Side-chain swaps in a nanobody against a PilZ domain protein

The target was a PilZ domain-containing protein from Geobacteraceae. The site lay mostly in the C-terminal part of its chain, taking in a strand, the helices that follow it and the tail.

Target sequence: MQEKRSFSRVGFRVSALVQSEDVVLKGEVRDLSLHGLYLETDQQIPIGAPVEVTIYLTDTEDPVVINVSGSVARSMPGGIGCIFEKMDVESFAHLRSVISYQGGDESKVMAEFAAFAAAKSHHV

Starting nanobody: QVQLQESGGGLVQPGSSLRLSCAASGFSLSDHYLHWVRQAPGKGPEWVSSINVGRGTTNYATSVKGRFSISRDNPSKTLYLQMNSLRPEDSAVYYCARLYIDLTGPSPILRIYRGQGTQVTVSS

Predicted structure:
């Protein structure tokens, strides 16, 4: 099995905040995919606990971020693994771009939005 | 369970103003965006505007920039669209919508929640 299928680093360091109830963890993202991440941290959160994750894609005053809801799937002495469950479309476009190394076009994303919002079937 | 209900549509003359309202429930800050989408008879859907619920950042389709204004009132969970200088081409059913990417299944699924819409007719 190839480890690189989930994510490789994209030329800069990626950090994240993970919030579970009153606990906020910050750490460096080691693995990132469309379905989850692994965060290096010396703290632990129970497996199954719901989390709110903010991933910082740029290191600027107004960074590009990904916001995602999920849960803890792994908890180990060196870090925690989170599975993503729900994110807004803008965050997903950013994540997909990072994973595929392809830029997103916000106008096209919004046009696809409109098509899906008006669709009778709403096959999601 | 997001529930959305639009109101405030009507029949008006060109150049008039209308304010649409959307009562929203069941959404969370992790979704981040609410949207207005419109659909005229016999035409495909058109995205109109979006607002980030937490930050207040707004975006507009080129066709409505400078004429329409999106806003929200978080305590009352109400989304607004102020429409000024209305034109016949603005005639449509207007929907407020919540869209997010559901990652809990084997592939990403766009979830679309909208109300039944409110009719806006601009006619001389």
């Amino acid at each position: 099995m190839q480890e690189k299928r989930s994510f490789s680093r994209v030329g800069f360091r990626v950090s994240a905040l993970v919030q579970s109830e009153d606990v906020v963890l910050k750490g460096e993202v080691r693995d990132l995919s469309l379905h989850g991440l692994y965060l290096e941290t010396d703290q632990q959160i129970p497996i199954g606990a719901p989390v709110e994750v903010t991933i910082y894609l740029t290191d600027t005053e107004d960074p590009v971020v990904i916001n995602v809801s999920g849960s803890v799937a792994r908890s180990m002495p060196g870090g925690i693994g989170c599975i993503f469950e729900k994110m807004d479309v803008e965050s997903f476009a950013h994540l997909r771009s990072v994973i595929s190394y392809q830029g997103g076009d916000e106008s096209k994303v919004m046009a696809e939005f409109a098509a899906f919002a008006a669709a009778k079937s709403h096959h999601v | 369970q997001v529930q959305l209900q639009e109101s405030g549509g009507g029949l008006v003359q060109p150049g008039s103003s209308l304010r649409l309202s959307c009562a929203a429930s069941g959404f969370s800050l992790s979704d981040h965006y609410l949207h207005w989408v419109r659909q005229a008879p016999g035409k495909g859907p058109e995205w109109v505007s979006s607002i980030n619920v937490g930050r207040g950042t707004t975006n507009y389709a080129t066709s409505v920039k400078g004429r329409f204004s999106i806003s929200r009132d978080n305590p009352s969970k109400t989304l607004y669209l102020q429409m000024n200088s209305l034109r016949p081409e603005d005639s449509a059913v207007y929907y407020c919508a919540r869209l997010y990417i559901d990652l809990t299944g084997p592939s990403p699924i766009l979830r679309i929640y909208r109300g039944q819409g409110t009719q806006v007719t601009v006619s001389s």

All structures and binding effects described here were computed, and none was measured. Numbering is sequential along each chain and follows no antibody scheme. Every swap was made in the nanobody, on the best design so far, called the parent.

1. The first round swapped Y to N at position 33, in CDR1. The starting design could not be placed reliably on the target, so Y33 had no assignable contacts. The mutant was predicted to bind more avidly, and became the parent. A defined pose emerged, with N33 lying against target E90 and hydrogen bonding to it. A small amide probably suited this acidic spot better than a bulky ring.

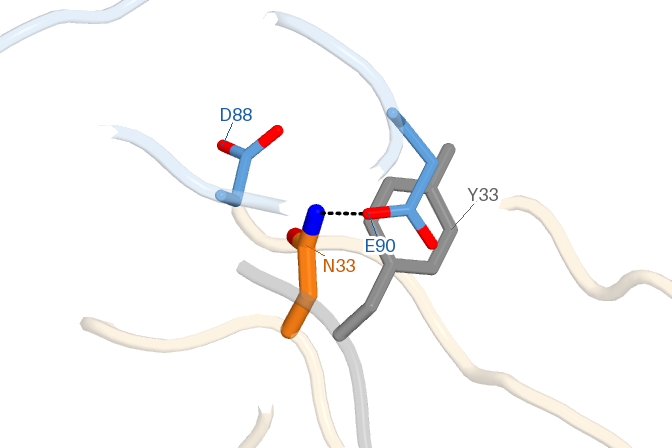
Y to N at position 33 near target D88 and E90, with the old side chain gray, the new one orange and target residues blue. Throughout, dashed lines are the polar contacts of just the one model drawn; the text follows the consensus of the predictions, so the two can differ.

2. Next came L to W at position 99, in CDR3, where leucine rested against target V89. Carrying tryptophan, the binder was expected to bind worse than the parent, which was kept. No reliable pose remained, perhaps because the indole was too large for the space beside that valine.

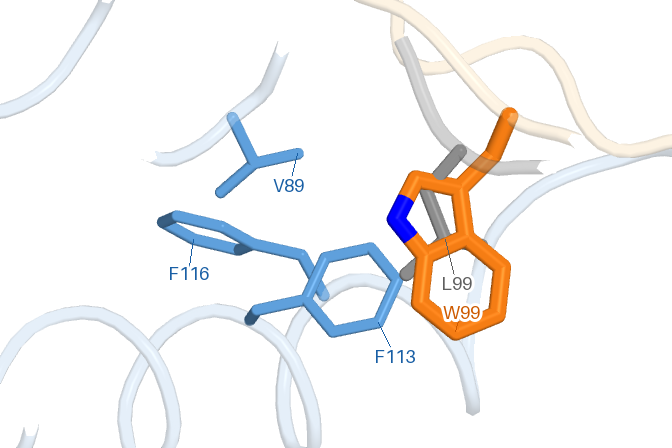
L to W at position 99, with target V89, F113 and F116.

3. This round combined Y to K at position 100, T to I at 104 and Y to D at 113. The old residues touched target K86, E85 and V124, respectively. The variant was modelled as engaging far less tightly than the parent and was dropped. It had no dependable pose. A lysine beside a lysine and a carboxylate beside a valine both looked unfavorable, but neither was tested alone.

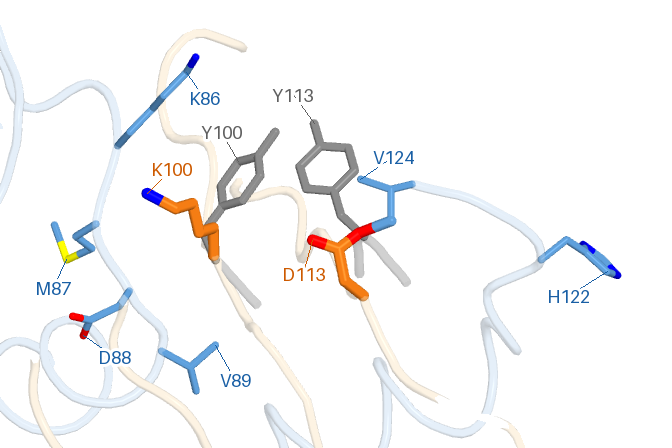
Y to K at position 100 and Y to D at 113, with target K86 to V89, H122 and V124.

4. The swaps were N to K at position 33, Y to Q at 100 and L to M at 110. In that order, the parent's residues hydrogen bonded to target E90 and leaned on target K86 and F116. The mutant was predicted to bind far less avidly, so the parent stayed. Its placement was uncertain. Any attraction between the new lysine and target E90 apparently failed to offset the rest.

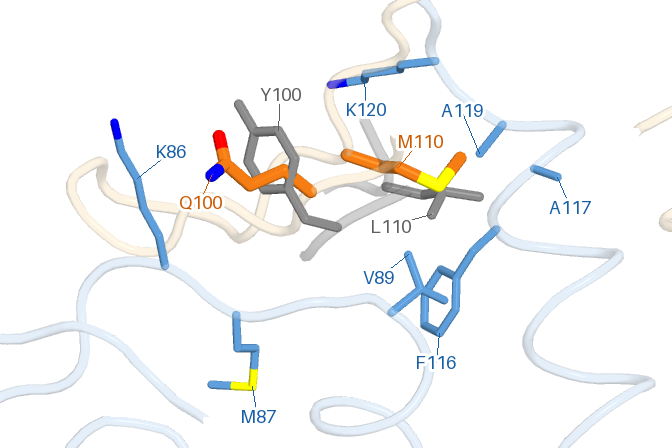
L to M at position 110 and Y to Q at 100, with target residues including K86 and F116.

5. R to Q at position 55 came with L to V at 103 and P to M at 108. R55 had grazed target D62, and P108 had met target F92. L103 had nestled against target F84, E85 and M87, its backbone bonded to that of E85. Carrying these swaps, the binder was expected to bind far worse and was set aside. No trustworthy pose was found. Shortening the well-seated leucine was one plausible cause.

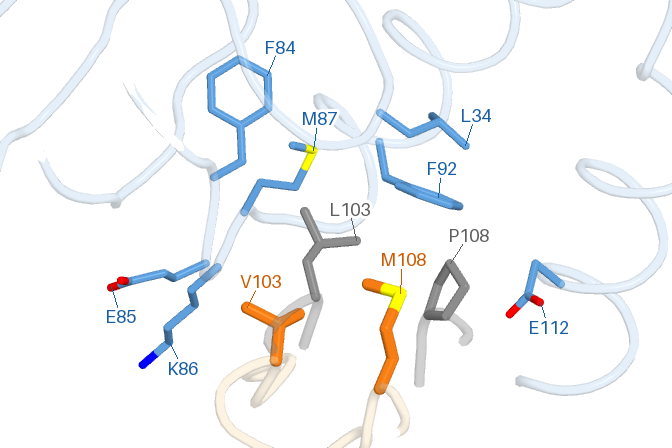
L to V at position 103 and P to M at 108, overlaid on the parent's pose, near target F84, E85, M87 and F92.

6. This round tried N to S at position 52, I to E at 101 and I to H at 112. N52 had brushed target E90, and I112 had touched target S121. I101 had paired its backbone with target M87 and set its side chain against target V89 and F92. Modelled engagement was far weaker, and the parent stood. The pose became undefined, possibly because a charge had been put into a hydrophobic patch, though the other swaps may have contributed.

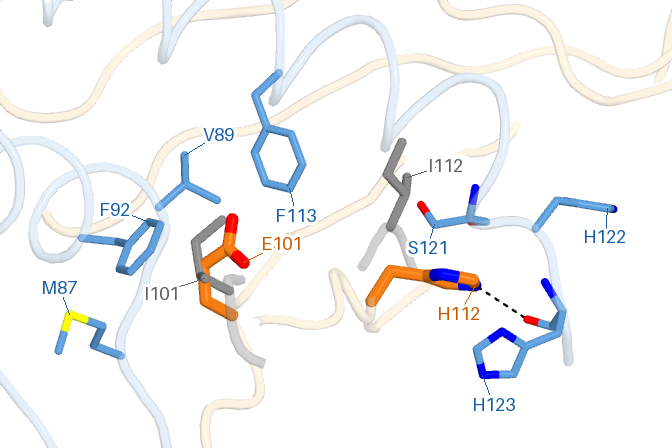
I to E at position 101 and I to H at 112, with target residues including V89, F92 and S121.

7. Y to V at position 113 replaced the ring that lay against target V124. The mutant was predicted to bind less avidly than the parent and was not kept. It could not be docked with confidence. Hydrophobicity alone seemed insufficient here, and tyrosine's reach or flat face probably mattered.

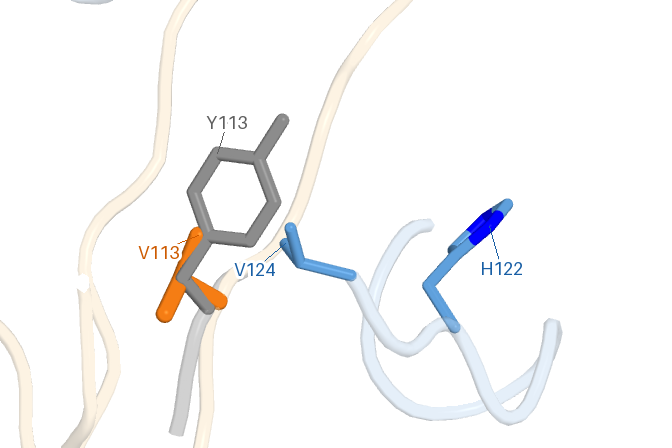
Y to V at position 113, with target H122 and V124.

8. H to N at position 32, N to S at 52 and Y to F at 100 went in together. H32 had no persistent contact, N52 skimmed target E90, and Y100 lay along target K86. Carrying all three, the binder was expected to bind better, and it became the parent. F100 spread across target K86, M87 and D88, and binder L99 gained a backbone hydrogen bond to target V89. Neither N32 nor S52 held a contact, making phenylalanine the likeliest contributor, though it was not isolated.

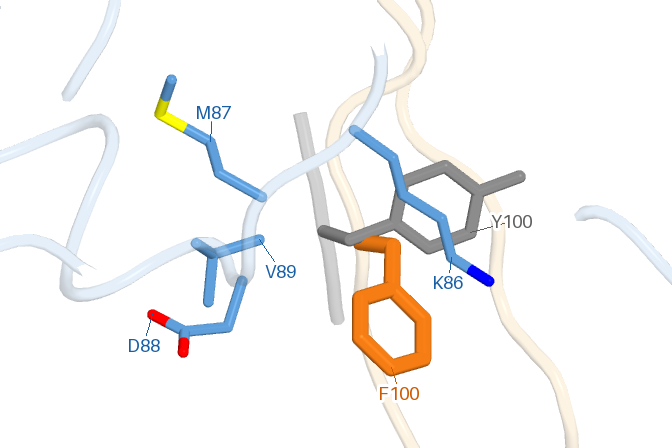
Y to F at position 100, with target K86, M87, D88 and V89.

9. L to N at position 99 altered a residue that now met target V89 through both backbone and side chain. The binder bearing it was modelled as engaging far less tightly, and the parent was retained. No convincing pose survived. With tryptophan also disfavored, the position seemed to need a medium-sized nonpolar side chain.

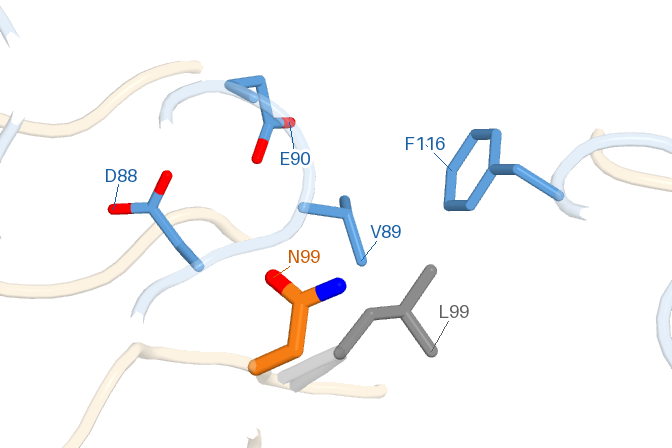
L to N at position 99, overlaid on the parent's pose, with target D88, V89, E90 and F116.

10. The next set was S to K at position 50, I to M at 101 and Y to V at 113. S50 had no regular partner, I101 contacted target M87, V89 and F92, and Y113 touched target V124. The mutant was predicted to bind far less avidly and was discarded. It lacked a reliable pose. Valine at 113 had already hurt on its own, so it probably explained part of the loss.

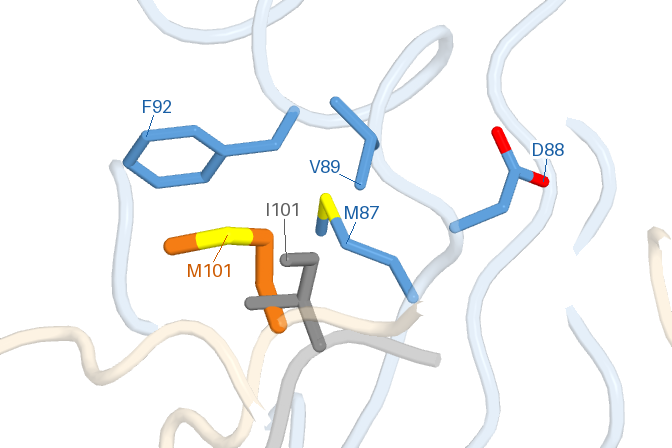
I to M at position 101, with target M87, D88, V89 and F92.

11. R to L at position 111 replaced an arginine hydrogen bonded to target H122. Carrying leucine, the binder was expected to bind far better, and it became the parent. L111 settled against target V124, while binder Y113 gained a hydrogen bond to target K86. The nonpolar contact may have helped, as may removing a positive charge near that lysine.

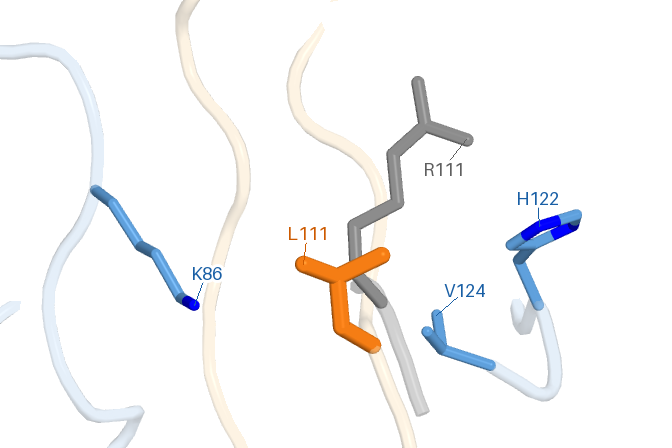
R to L at position 111, with target K86, H122 and V124.

12. I to V at position 101 trimmed a residue that touched target V89, F92 and F116 and paired with the backbone of target M87. The variant was modelled as engaging about as tightly as the parent, which stayed. Valine preserved those contacts, and binder L110 and I112 picked up target F116 and S121, respectively. Isoleucine's extra carbon appeared dispensable.

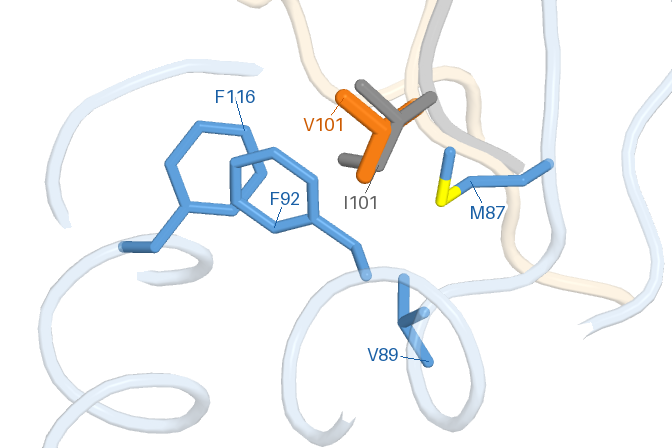
I to V at position 101, with target M87, V89, F92 and F116.

13. I to V at position 101 returned, alongside S to P at 107 and I to T at 109. I101 sat in the same hydrophobic patch, S107 hydrogen bonded to target K120, and I109 touched target H122. The mutant was predicted to bind more avidly and became the parent. The pose shifted: V101 met target F113 in place of F116, P107 held no lasting contact, and T109 lay along target A118 to K120. Binder L110 gained a backbone bond to target A118 and contact with A119, and binder L4 reached target V124. Binder P45, W47 and T57 let go of target S121, F113 and E106, respectively. Since valine alone had been neutral, the other swaps probably helped reseat CDR3 along the tail.

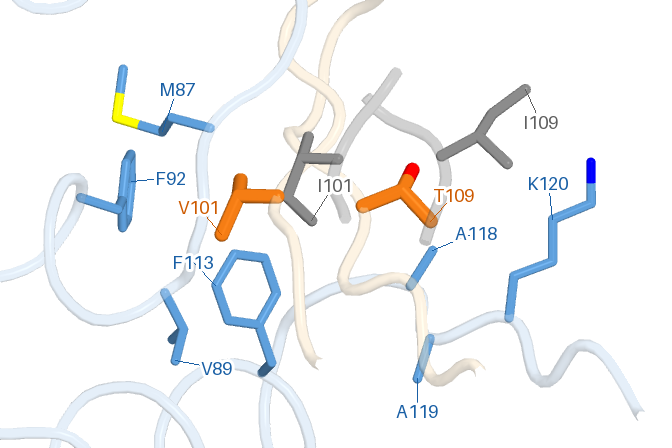
I to V at position 101 and I to T at 109, with target M87, V89, F92, F113 and A118 to K120.

14. This round joined L to W at position 99, P to E at 108 and L to H at 111. L99 had held target V89, P108 had grazed target A118, and L111 now rested on target K120. With these swaps, the binder was expected to bind far worse, leaving the parent in place. It had no credible pose. Tryptophan, already unfavorable alone, was a likely contributor.

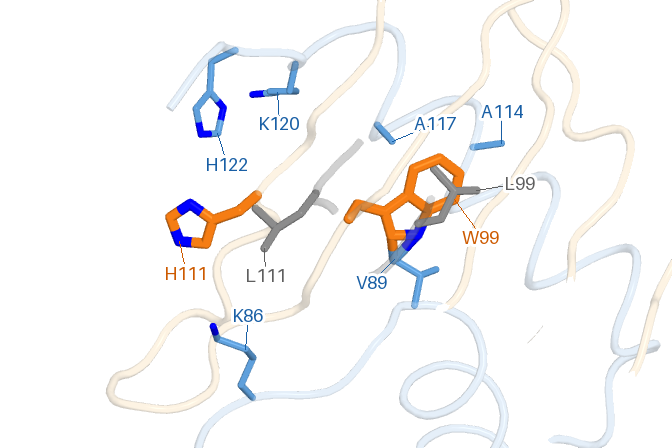
L to W at position 99 and L to H at 111, with target residues including V89 and K120.

15. H to N at position 35 changed a CDR1 residue hydrogen bonded to target E90. The binder bearing it was modelled as engaging far less tightly and was dropped. N35 made no stable contact, although binder N33 gained a hydrogen bond to target D88. Asparagine was probably too short to reach the glutamate from here.

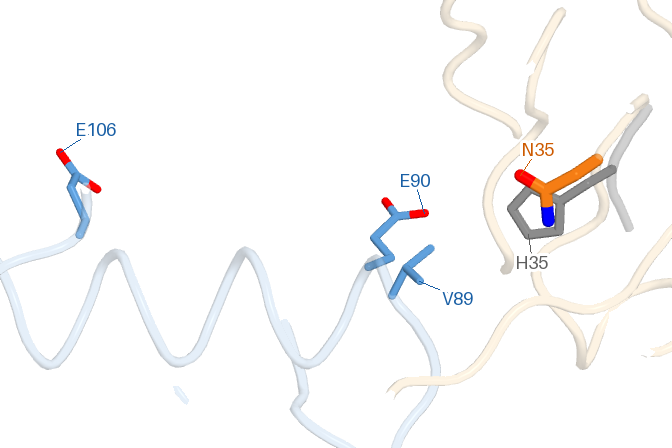
H to N at position 35, with target V89, E90 and E106.

16. F to T at position 100 accompanied T to N at 109 and Y to A at 113. F100 had covered target K86 to D88, and T109 target A118 to K120. Y113 had bonded to target K86 and touched target H122 and V124. The mutant was predicted to bind far less avidly, so the parent remained. T100 only skimmed the target, N109 and A113 lost steady contact, and binder L4 and L110 gave up contacts with the tail. New ones, from binder P45 to target A118 and binder L110 to target A117, apparently could not replace so much packing.

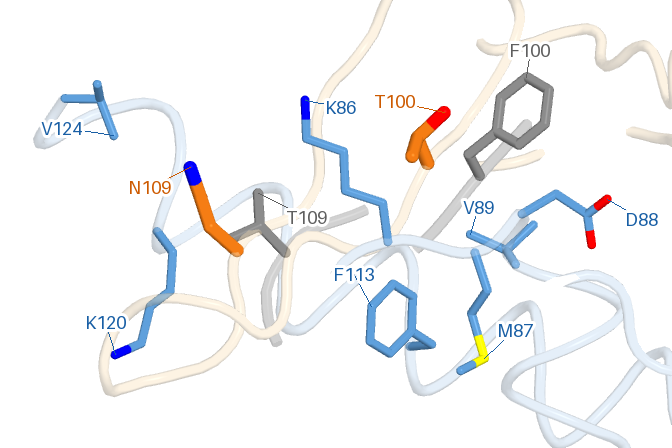
F to T at position 100 and T to N at 109, with target residues including K86 to V89 and K120.

17. The swaps were R to H at position 55, F to I at 100 and P to L at 108. R55 had formed a salt bridge with target D62, F100 had covered target K86 to D88, and P108 had brushed target A118. Carrying these, the binder was expected to bind far worse and was not kept. The salt bridge vanished, I100 and binder Y113 lost their links to target K86, and binder T109 and L110 left target A119. These losses presumably outweighed the new contacts of binder L108, N33 and D102 with target F92, D88 and K86, respectively.

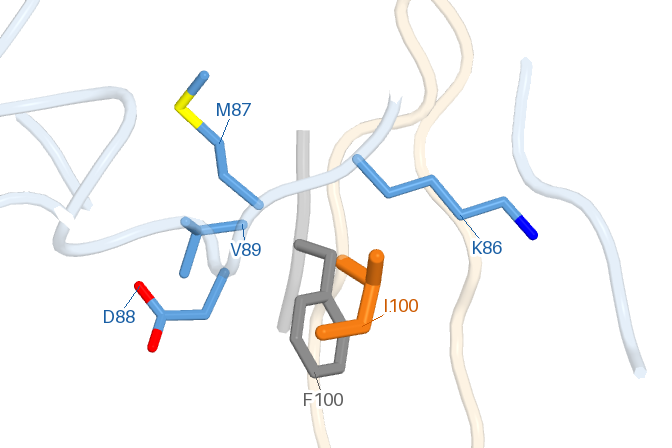
F to I at position 100, with target K86, M87, D88 and V89.

18. I to E at position 112 changed a residue that lay against target S121 and paired with the backbone of target K120 and H122. The variant was modelled as engaging less tightly, and the parent was kept. The pose moved, with E112 hydrogen bonding to target H123 and the backbone of target V124, and binder R114 meeting target H123. Binder L4, T109 and L110 each lost contacts. Isoleucine, which favors strands, may have held the pairing in a better register.

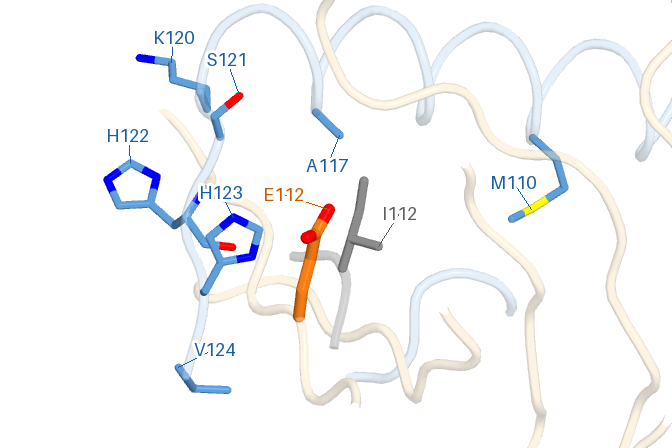
I to E at position 112, with target residues including K120 to V124.

The best design came from round 13 and was predicted to bind far better than the start, with a confidently modelled interface. It carried the new residues N32, N33, S52, F100, V101, P107, T109 and L111.

Final nanobody: QVQLQESGGGLVQPGSSLRLSCAASGFSLSDNNLHWVRQAPGKGPEWVSSISVGRGTTNYATSVKGRFSISRDNPSKTLYLQMNSLRPEDSAVYYCARLFVDLTGPPPTLLIYRGQGTQVTVSS

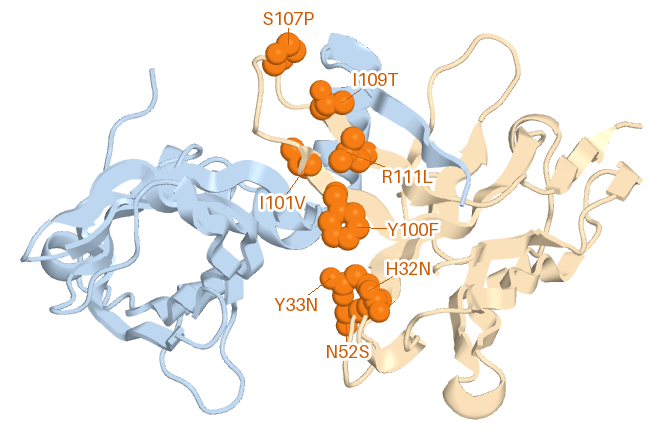
The final complex, with the target pale blue, the binder pale orange and side chains that differ from the start as orange spheres.

The predictions favored a CDR3 that paired backbone to backbone with two stretches of the target. Along target E85 to V89, they favored leucine at binder position 99, phenylalanine at 100 and valine or isoleucine at 101, with binder L103 also reaching the hydrophobic surface around target F92. Along the tail, target A118 to V124, they favored binder T109 followed by nonpolar L110, L111 and I112, then a tyrosine at 113 able to span from the tail to target K86. The preferences at 100, 103, 109 and 110 rested on combined swaps and were less certain.

Beyond CDR3, the models favored hydrogen-bond donors of suitable length for target E90, namely binder N33 and H35. Binder R55 paired with target D62, though it was never tested alone. The predictions argued against very bulky or polar residues at binder position 99, a shorter side chain at 35, loss of the rings at 100 and 113, and charges in the nonpolar stretches of CDR3.